# Shaping a minibinder to fit a cyclo-ligase

How can a small helical protein settle on a surface that mixes positive charge, negative charge, greasy side chains and exposed backbone? Burying any polar group costs it the company of water, so each needs a suitable partner. That is the problem posed by this site on 5-formyltetrahydrofolate cyclo-ligase from Eubacteriales.

Target sequence: MSVKGDLRRAFRQRRRDKINRAAADAAIARRVLDSSAYGQARVLLGYAALPEEIQTDGILHRALAEGKALYLPRCLDDAGQMAFYRVQALEELESGSFGVREPSLAAPQYNMDLDGQALCLVPGLCFDNKGYRLGYGKGYYDRFLAKFRGVTLGLCYNDFLQDCLPVGDYDLPVQQIATENRVFTVEQGAAYE

Starting binder, 92 residues: MSRLFKSRAEMRAEARRIARRGFEIMLDESLSLAERRRRLLRFSNRNRAAVEEIQEDLAASSDPEDRELLDQYRELQRMYYTGAVSEYAADQ

Computed backbone of the complex, before any changes:
């Protein structure tokens, strides 16, 4: 039994009970699209949202229409390895199990050294004000973020933003968070330690 | 557009059977994640019409039993897509 496990169950329930999710998702997408980080990025590392995640299709379509390079993730193994694959149109996504959309493994893989400035959209059940997130326990984004050197932006409902989440030794925070109401840079305590 | 089920009870029974099989595949630790994903995809494709109709029906329902069953389908999606640890695993 774990504190994180109890929190995951609680926030999954809160998400199921949340009303007007479509409007909230659209508002978050608007904030992302209007942000400086999005405007400056030539490359977007997004995600093809599962039904219960904050929906990103509007962001992804807009990025493609503006000529940004879009990459979407695919988990590679049980050990937490994740890679991002090029997508040139959302219609290219393969239909996976139970309707899950995923990029082709034959597509070019994102290479941080070659592909320029990137913005990474990071999903989670919730986030705290220091940028830590509650995810699903395998650490895929934490492992990716340990080597990623671009801008990271967590997407979170405003009412799910927490003061403080439990943080493990290998958890890594995002740099910015977008809610329905704003995009903000997280608190940077490490600068004074 | 054909309807696959004569009753809600029949739909629920099939939905439970599909979910149960999905978890059997995804929780089989003798298989690599890649093999579990391949087997679930093959199973889902063989049942595509049923899976689509079931998910649509369950998503439109306010009945607590249907919502709980939909949660199982959503969990299978997460396990398939992200390799996430199942909230339905025996021990946390």
């Amino acid at each position: 039994m774990s504190v994180k496990g109890d929190l995951r169950r609680a926030f999954r329930q809160r998400r199921r009970d949340k009303i007007n999710r479509a409007a909230a998702d659209a508002a978050i997408a608007r904030r992302v699209l209007d942000s400086s980080a999005y405007g400056q990025a030539r490359v977007l590392l997004g995600y093809a949202a599962l039904p219960e995640e904050i929906q990103t299709d509007g962001i992804l379509h807009r990025a493609l229409a503006e000529g940004k390079a879009l990459y979407l993730p695919r988990c590679l193994d049980d050990a937490g390895q994740m890679a991002f694959y090029r997508v040139q149109a959302l219609e290219e996504l393969e239909s996976g199990s139970f309707g899950v959309r995923e990029p082709s493994l034959a597509a070019p893989q994102y290479n941080m050294d070659l592909d320029g400035q990137a913005l990474c959209l990071v999903p989670g059940l919730c986030f705290d004000n220091k940028g830590y997130r509650l995810g699903y326990g395998k650490g895929y984004y934490d492992r990716f973020l340990a080597k990623f050197r671009g801008v990271t932006l967590g997407l979170c409902y405003n009412d799910f933003l927490q003061d403080c989440l439990p943080v493990g030794d290998y958890d890594l925070p995002v740099q910015q968070i977008a809610t329905e109401n704003r995009v903000f840079t997280v608190e940077q305590g490490a600068a004074y330690e | 557009m054909s309807r696959l089920f004569k009753s809600r009870a029949e739909m629920r029974a099939e939905a439970r059977r599909i979910a149960r099989r999905g978890f059997e595949i995804m929780l089989d630790e003798s298989l690599s994640l890649a093999e579990r994903r391949r087997r679930l995809l093959r199973f889902s494709n063989r049942n595509r019409a049923a899976v689509e109709e079931i998910q649509e029906d369950l998503a439109a329902s306010s009945d607590p039993e249907d919502r709980e069953l939909l949660d199982q389908y959503r969990e299978l999606q997460r396990m398939y897509y992200t390799g996430a640890v199942s909230e339905y695993a025996a021990d946390q």

All structures and binding outcomes here are computed, not measured in a laboratory. Each round changes the binder and compares the result with the baseline, the best design so far.

## Round 1

Problem: Would swapping the baseline for the p.Tyr81Arg variant improve binding?

Solution: Yes, an improvement is predicted, and it becomes the baseline. On helix 3, Tyr81 lies against target Leu50 and Val100 and hydrogen-bonds to the Pro73 backbone. Arginine keeps the greasy contacts, bonds to the target's Ala48 backbone instead, and adds a salt bridge to Glu53. That pairing probably outweighs the bridge lost between binder Glu75 and target Arg12.

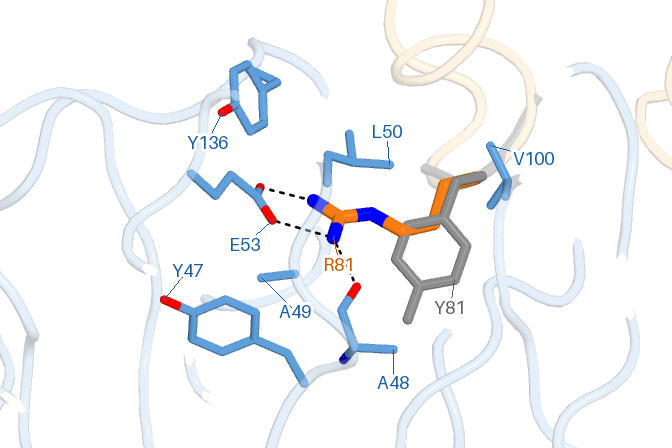
The p.Tyr81Arg change, with the old side chain gray, the new one orange, and target residues including Ala48, Leu50 and Glu53 blue. Throughout, dashed lines are the polar contacts of just the one model drawn; a bond that most other predictions lack is treated as absent in the text.

## Round 2

Problem: Rank p.Gln77Tyr against the baseline: which binds more strongly?

Solution: The baseline, by a wide predicted margin. Gln77, on helix 3, touches target Phe98 and Val100 and hydrogen-bonds to the Phe98 backbone. The variant cannot be placed reliably, perhaps because a bulky ring cannot reproduce the amide's fit.

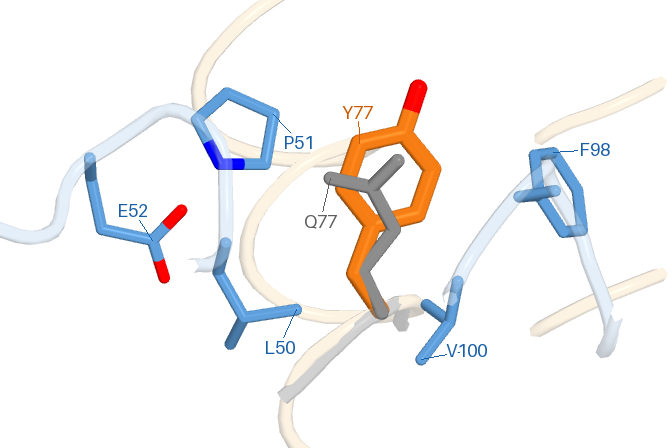
The p.Gln77Tyr change beside target Leu50, Phe98 and Val100.

## Round 3

Problem: Would you expect p.Gln55Met, p.Tyr73Glu, p.Glu75Ala and p.Glu87Arg together to help engagement?

Solution: No, they are predicted to hinder it severely, so the baseline stays. Originally, binder Gln55 bonds to the target's Phe98 backbone, Tyr73 rests against Phe98, Glu75 grazes Arg12 and Glu87 pairs with Arg12. No dependable arrangement emerges afterward. Charge beside the ring or repulsion from Arg12 could be responsible, but neither is tested alone.

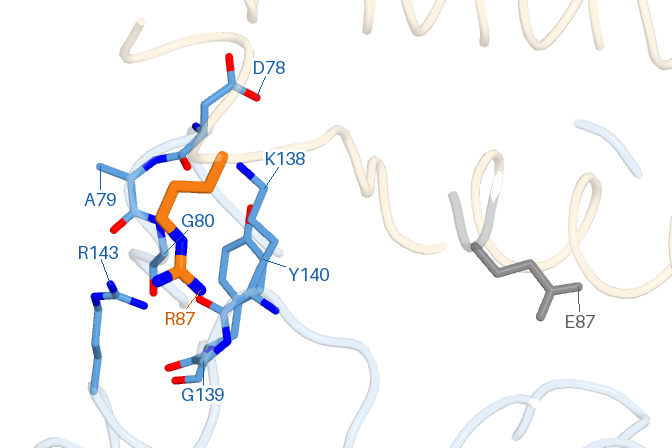
The p.Glu87Arg change, with the variant laid onto the earlier pose, near target Asp78, Lys138 and Arg143.

## Round 4

Problem: Is p.Gln55Phe favourable or unfavourable for binding?

Solution: Neither; it is predicted to be neutral and is not kept. This helix 2 position trades a hydrogen bond to the target's Phe98 backbone for contact with that residue, while binder Arg67, Arg74 and Gln77 each lose a contact. Gains and losses may cancel.

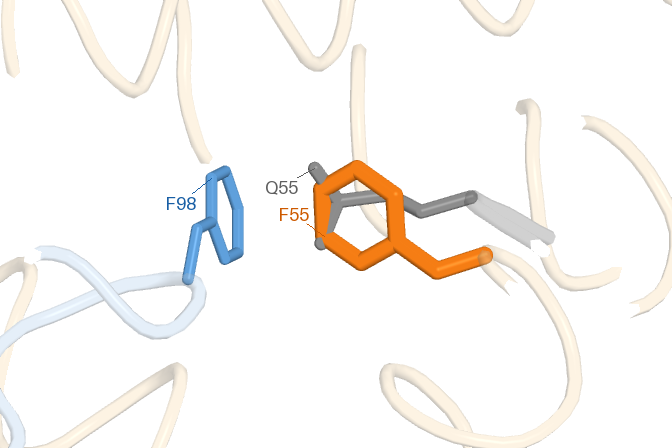
The p.Gln55Phe change beside target Phe98.

## Round 5

Problem: Is the variant with p.Leu40Lys, p.Glu75Met, p.Tyr80Phe and p.Gln92Ile a poorer binder than the baseline?

Solution: Yes, far poorer in the prediction, and it is dropped. The binder shifts position. Lys40 loses leucine's hold on target Ser97 and Phe98. Phe80, lacking tyrosine's hydroxyl, gives up the bond to target Glu102 and the contacts around it, touching Phe98 instead. Met75 and Ile92 make no lasting contact, and binder Arg37 also parts from Glu102. The blame cannot be divided.

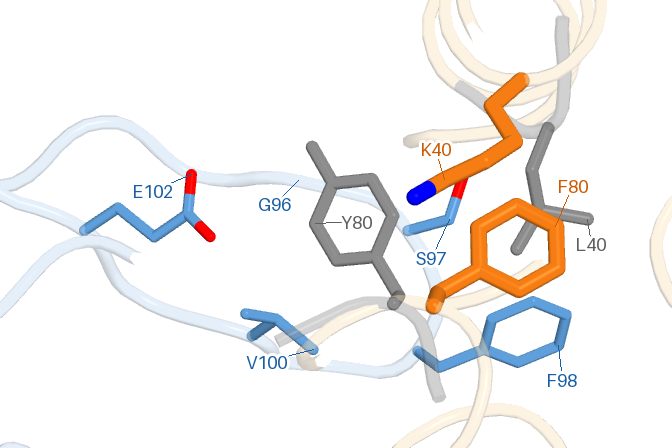
The p.Tyr80Phe and p.Leu40Lys changes near target Ser97, Phe98 and Glu102.

## Round 6

Problem: With p.Ile18Leu and p.Gln77Thr, would the binder hold on more firmly?

Solution: No, it is expected to hold less firmly, and the baseline stands. Position 18, on helix 1, loses touch with target Phe98. Thr77 contacts target Leu50 and Phe98 but lacks glutamine's backbone hydrogen bond, probably being too short. Binder Tyr73 also leaves Phe98. Either change could contribute.

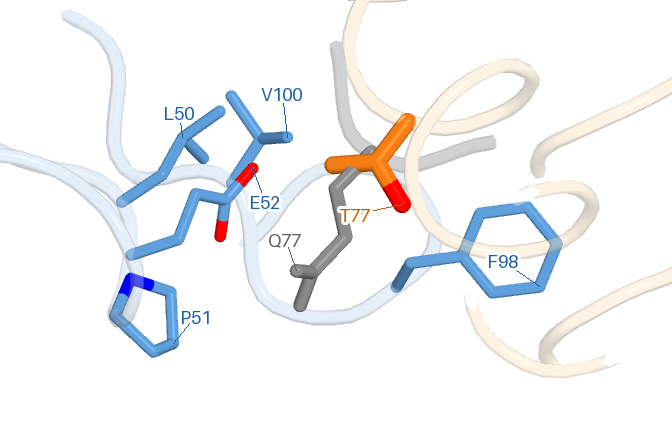
The p.Gln77Thr change among target Leu50, Phe98 and Val100.

## Round 7

Problem: Would adopting p.Leu33Val, p.Gln55Asn, p.Glu87Val and p.Gln92Asp improve on the baseline?

Solution: No, the prediction is a lateral move, so none is kept. On helix 2, Val33 retains the backbone bond to target Asp78 and leans on it instead of Asp77. Asn55 loses the bond to target Phe98, Val87 gives up the salt bridge to Arg12, and position 92 stays out of contact. Those lost interactions seem dispensable in this combination.

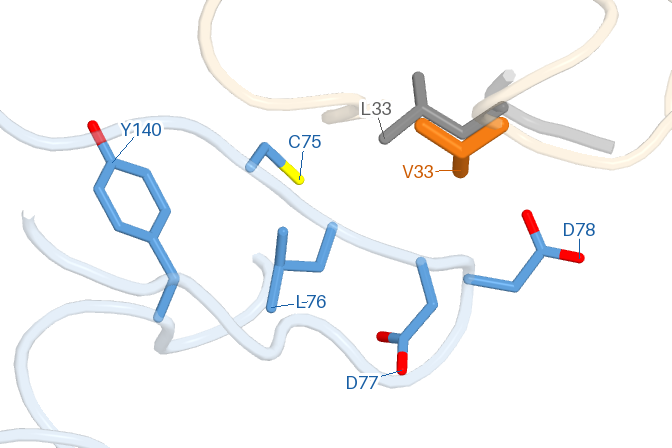
The p.Leu33Val change near target Asp77 and Asp78.

## Round 8

Problem: Which binds more strongly, the baseline or the variant with p.Leu41Gln and p.Ser44Ala?

Solution: The baseline is predicted to be stronger, and it stays. Both positions lie on helix 2. Gln41 replaces leucine's packing against target Gly96 and Ser97 with a backbone bond to Ser97. Ala44 still touches target Ser97 and Phe98 but has no hydroxyl for the Phe98 backbone. Either loss might explain the decline.

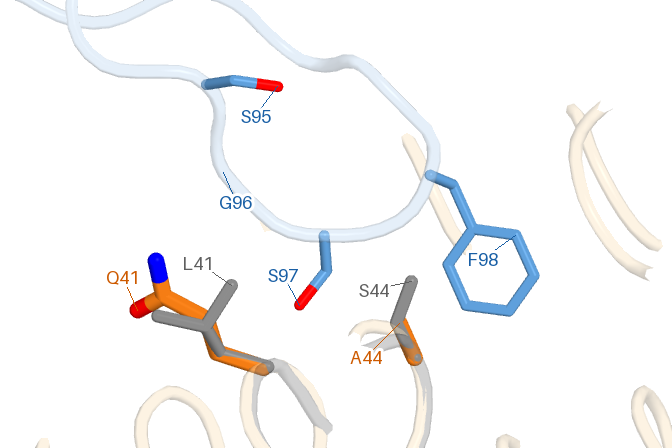
The p.Leu41Gln and p.Ser44Ala changes along target Gly96, Ser97 and Phe98.

## Round 9

Problem: Should p.Arg36Asn, p.Arg37Asp, p.Leu41Ala and p.Val85Met help the binder engage?

Solution: No, the predicted setback is large, and the set is discarded. In the baseline, binder Arg36 and Arg37 pair with target Asp78 and Glu102, Leu41 covers Gly96 and Ser97, and Val85 skims Tyr136. The variant's placement is uncertain. Removing those positive charges and bringing an acid toward Glu102 plausibly unsettles helix 2, though no change is isolated.

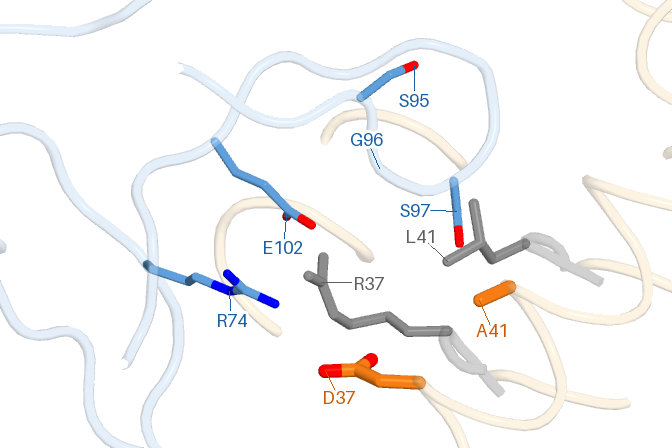
The p.Leu41Ala and p.Arg37Asp changes near target Arg74, Gly96 and Glu102.

## Round 10

Problem: Are p.Arg74Tyr and p.Glu87Asp, taken together, favourable or unfavourable?

Solution: Favourable, by prediction, and both enter the baseline. On helix 3, Tyr74 touches target Pro51 and Glu52, as arginine does. On helix 4, Asp87 pairs with target Arg8 as well as glutamate's partner, Arg12. The extra charge pairing may help, but the tyrosine could too.

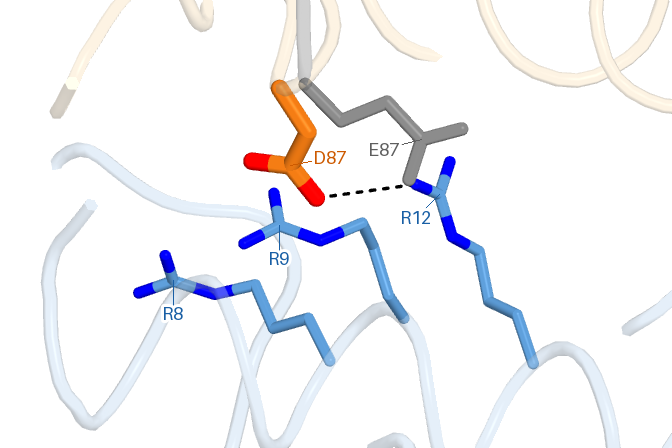
The p.Glu87Asp change facing target Arg8, Arg9 and Arg12.

## Round 11

Problem: Do p.Val51Ile, p.Glu75Asp, p.Arg78Ile and p.Ala84Asn make a poorer binder?

Solution: No, a better one is predicted, and all are carried forward. Ile51 preserves contact with target Phe98, and Asp75 the salt bridge to Arg12. On helix 3, Arg78 pairs with target Glu52 but crowds the like-charged Arg12; isoleucine sheds both interactions and nestles against Leu50 and Tyr136. In the following loop, Asn84 meets target Gly137 and Lys138, which alanine only brushes. Less repulsion and a closer fit are plausible shared causes.

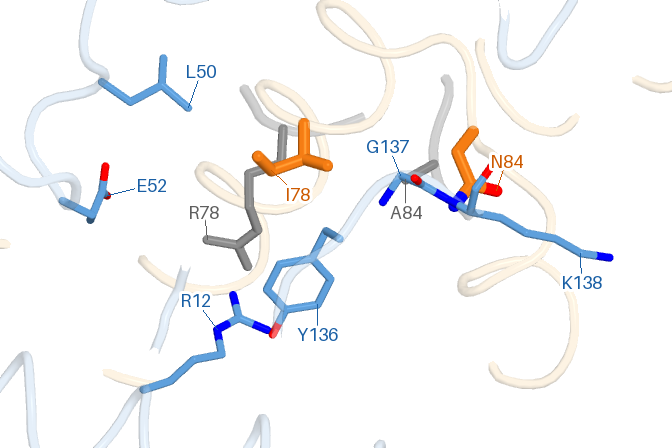
The p.Arg78Ile and p.Ala84Asn changes near target Arg12, Leu50, Tyr136 and Lys138.

## Round 12

Problem: Would p.Gln55Met give a firmer hold?

Solution: No, the computed hold is about as firm, and glutamine stays. Gln55 now only grazes target Phe98, and methionine makes no persistent contact, so there seems little to lose here.

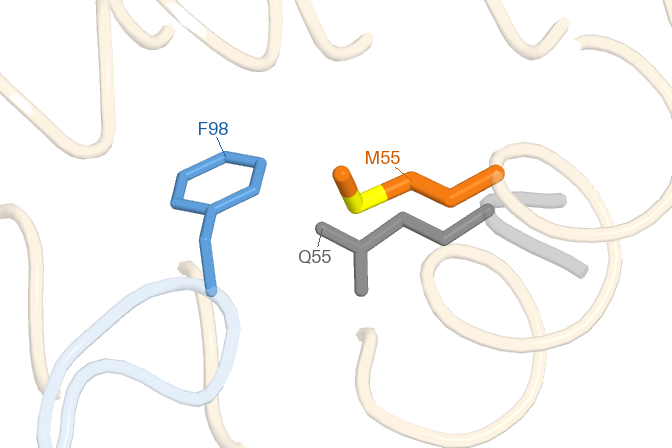
The p.Gln55Met change near target Phe98.

## Round 13

Problem: Would trading the baseline for the variant with p.Leu40Ser and p.Leu76Ile be an improvement?

Solution: Yes, according to the prediction, and it becomes the baseline. Ser40 gives up leucine's packing against target Ser97 and Phe98 but keeps the backbone bond to Ser97 and adds a side-chain bond. Ile76 stays against Phe98, and binder Phe43 joins it, while Tyr80 loses target Glu102. A small hydroxyl may suit this polar spot, though the credit belongs to the pair.

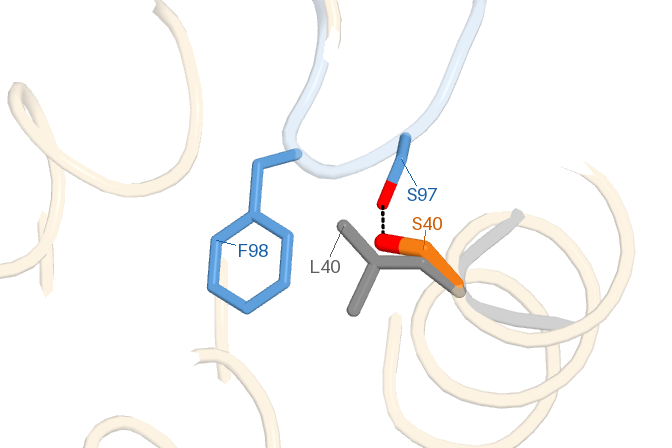
The p.Leu40Ser change beside target Ser97 and Phe98.

## Round 14

Problem: How does p.Gln77Leu rank against the baseline?

Solution: The baseline is predicted to bind more strongly and is retained. Leucine still touches target Phe98 and Val100 and trades Leu50 for Pro51, but cannot hydrogen-bond to the Phe98 backbone. Binder Tyr74 also loses target Leu50 and Tyr136. Together with the tyrosine and threonine results, this suggests that position 77 needs glutamine's reach and polar tip.

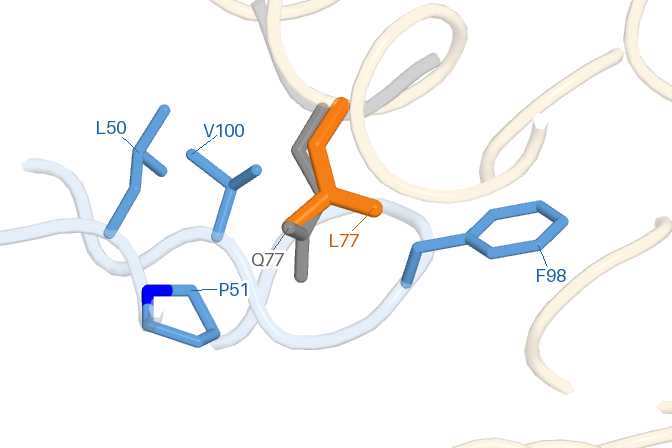
The p.Gln77Leu change among target Leu50, Pro51, Phe98 and Val100.

## Round 15

Problem: Would you expect p.Arg37Ile, p.Tyr73Gly, p.Arg81Tyr and p.Asp87Ser to aid engagement?

Solution: No, the predicted result is much worse, and the baseline remains. The changes remove the side chains pairing binder positions 37, 81 and 87 with target Glu102, Glu53 and Arg8, respectively, plus a ring beside Phe98. No trustworthy pose results. Position 81 reverses round 1, but the other losses probably matter too.

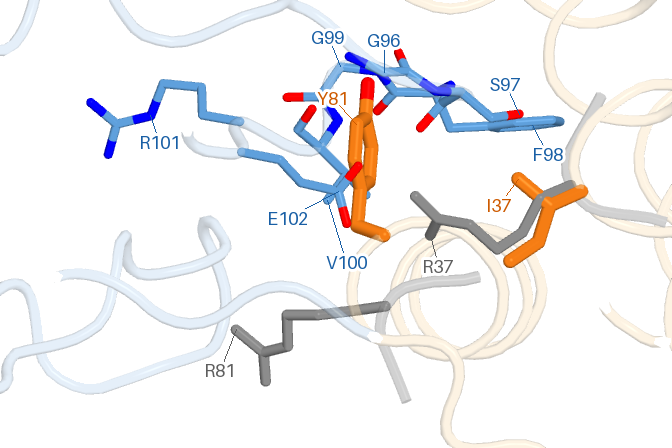
The p.Arg81Tyr and p.Arg37Ile changes, with the variant laid onto the earlier pose, near target Phe98, Val100 and Glu102.

## Round 16

Problem: Is the combination of p.Leu70Met and p.Asp71Glu favourable or unfavourable?

Solution: Neither; it looks neutral in the prediction and is not adopted. On helix 3, Met70 reaches target Pro51, whereas leucine just skirts Glu52. Glu71 adds target Arg15 to aspartate's partners, Arg12 and Arg16, but loses a backbone bond to Arg12 and remains near the like-charged Glu52. The contacts do not settle why the additions bring no gain.

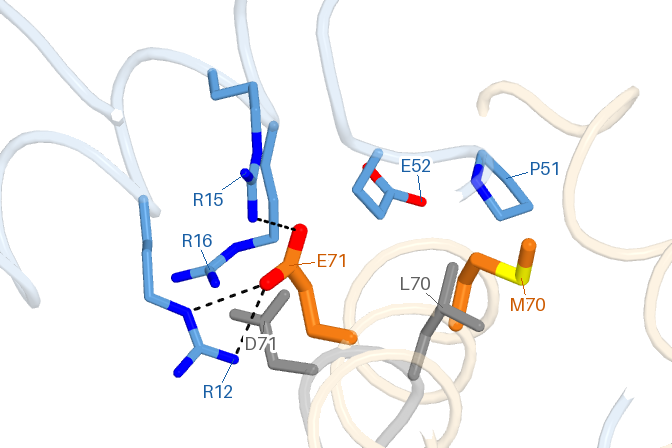
The p.Asp71Glu and p.Leu70Met changes near target Arg12, Arg15, Arg16 and Pro51.

## What the target asks of a binder

The best design comes from round 13 and also carries the changes from rounds 1, 10 and 11. Its modelled interface is confident, and it is predicted to bind far better than the start.

Final binder: MSRLFKSRAEMRAEARRIARRGFEIMLDESLSLAERRRRSLRFSNRNRAAIEEIQEDLAASSDPEDRELLDQYYDIQIMYRTGNVSDYAADQ

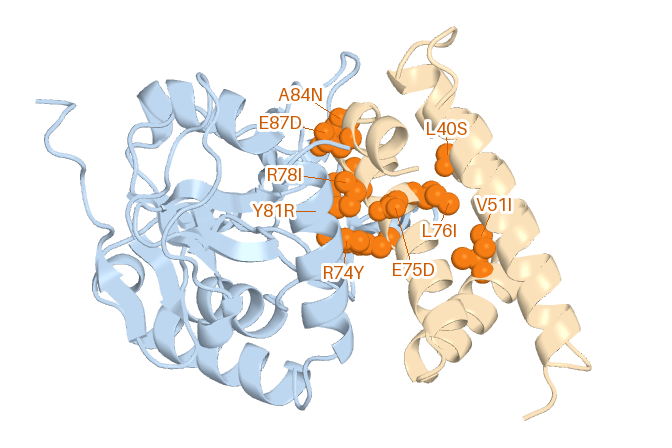
The final complex, with the target pale blue, the binder pale orange and side chains that differ from the start as orange spheres.

The predictions favor surrounding target Phe98 with greasy and aromatic side chains, here binder Ile18, Phe43, Ile51, Tyr73 and Ile76. The loop around it also needs polar partners: Ser40 for target Ser97, and Ser44 and Gln77 for the Phe98 backbone. Binder Leu41 and Tyr80 cover target Gly96, while Tyr74 and Ile78 cover Leu50 and Tyr136.

They also favor matched charges: binder Arg81 for target Glu53, Arg37 for Glu102, and acids at 71, 75, 87 and 91 for the helix bearing Arg8, Arg9, Arg12 and Arg16. Binder position 55 appears tolerant. The clearest thing to avoid is replacing Gln77. On less direct evidence, the predictions also discourage stripping the ring from Tyr73, removing several salt bridges at once, or placing positive charge beside the target's arginines.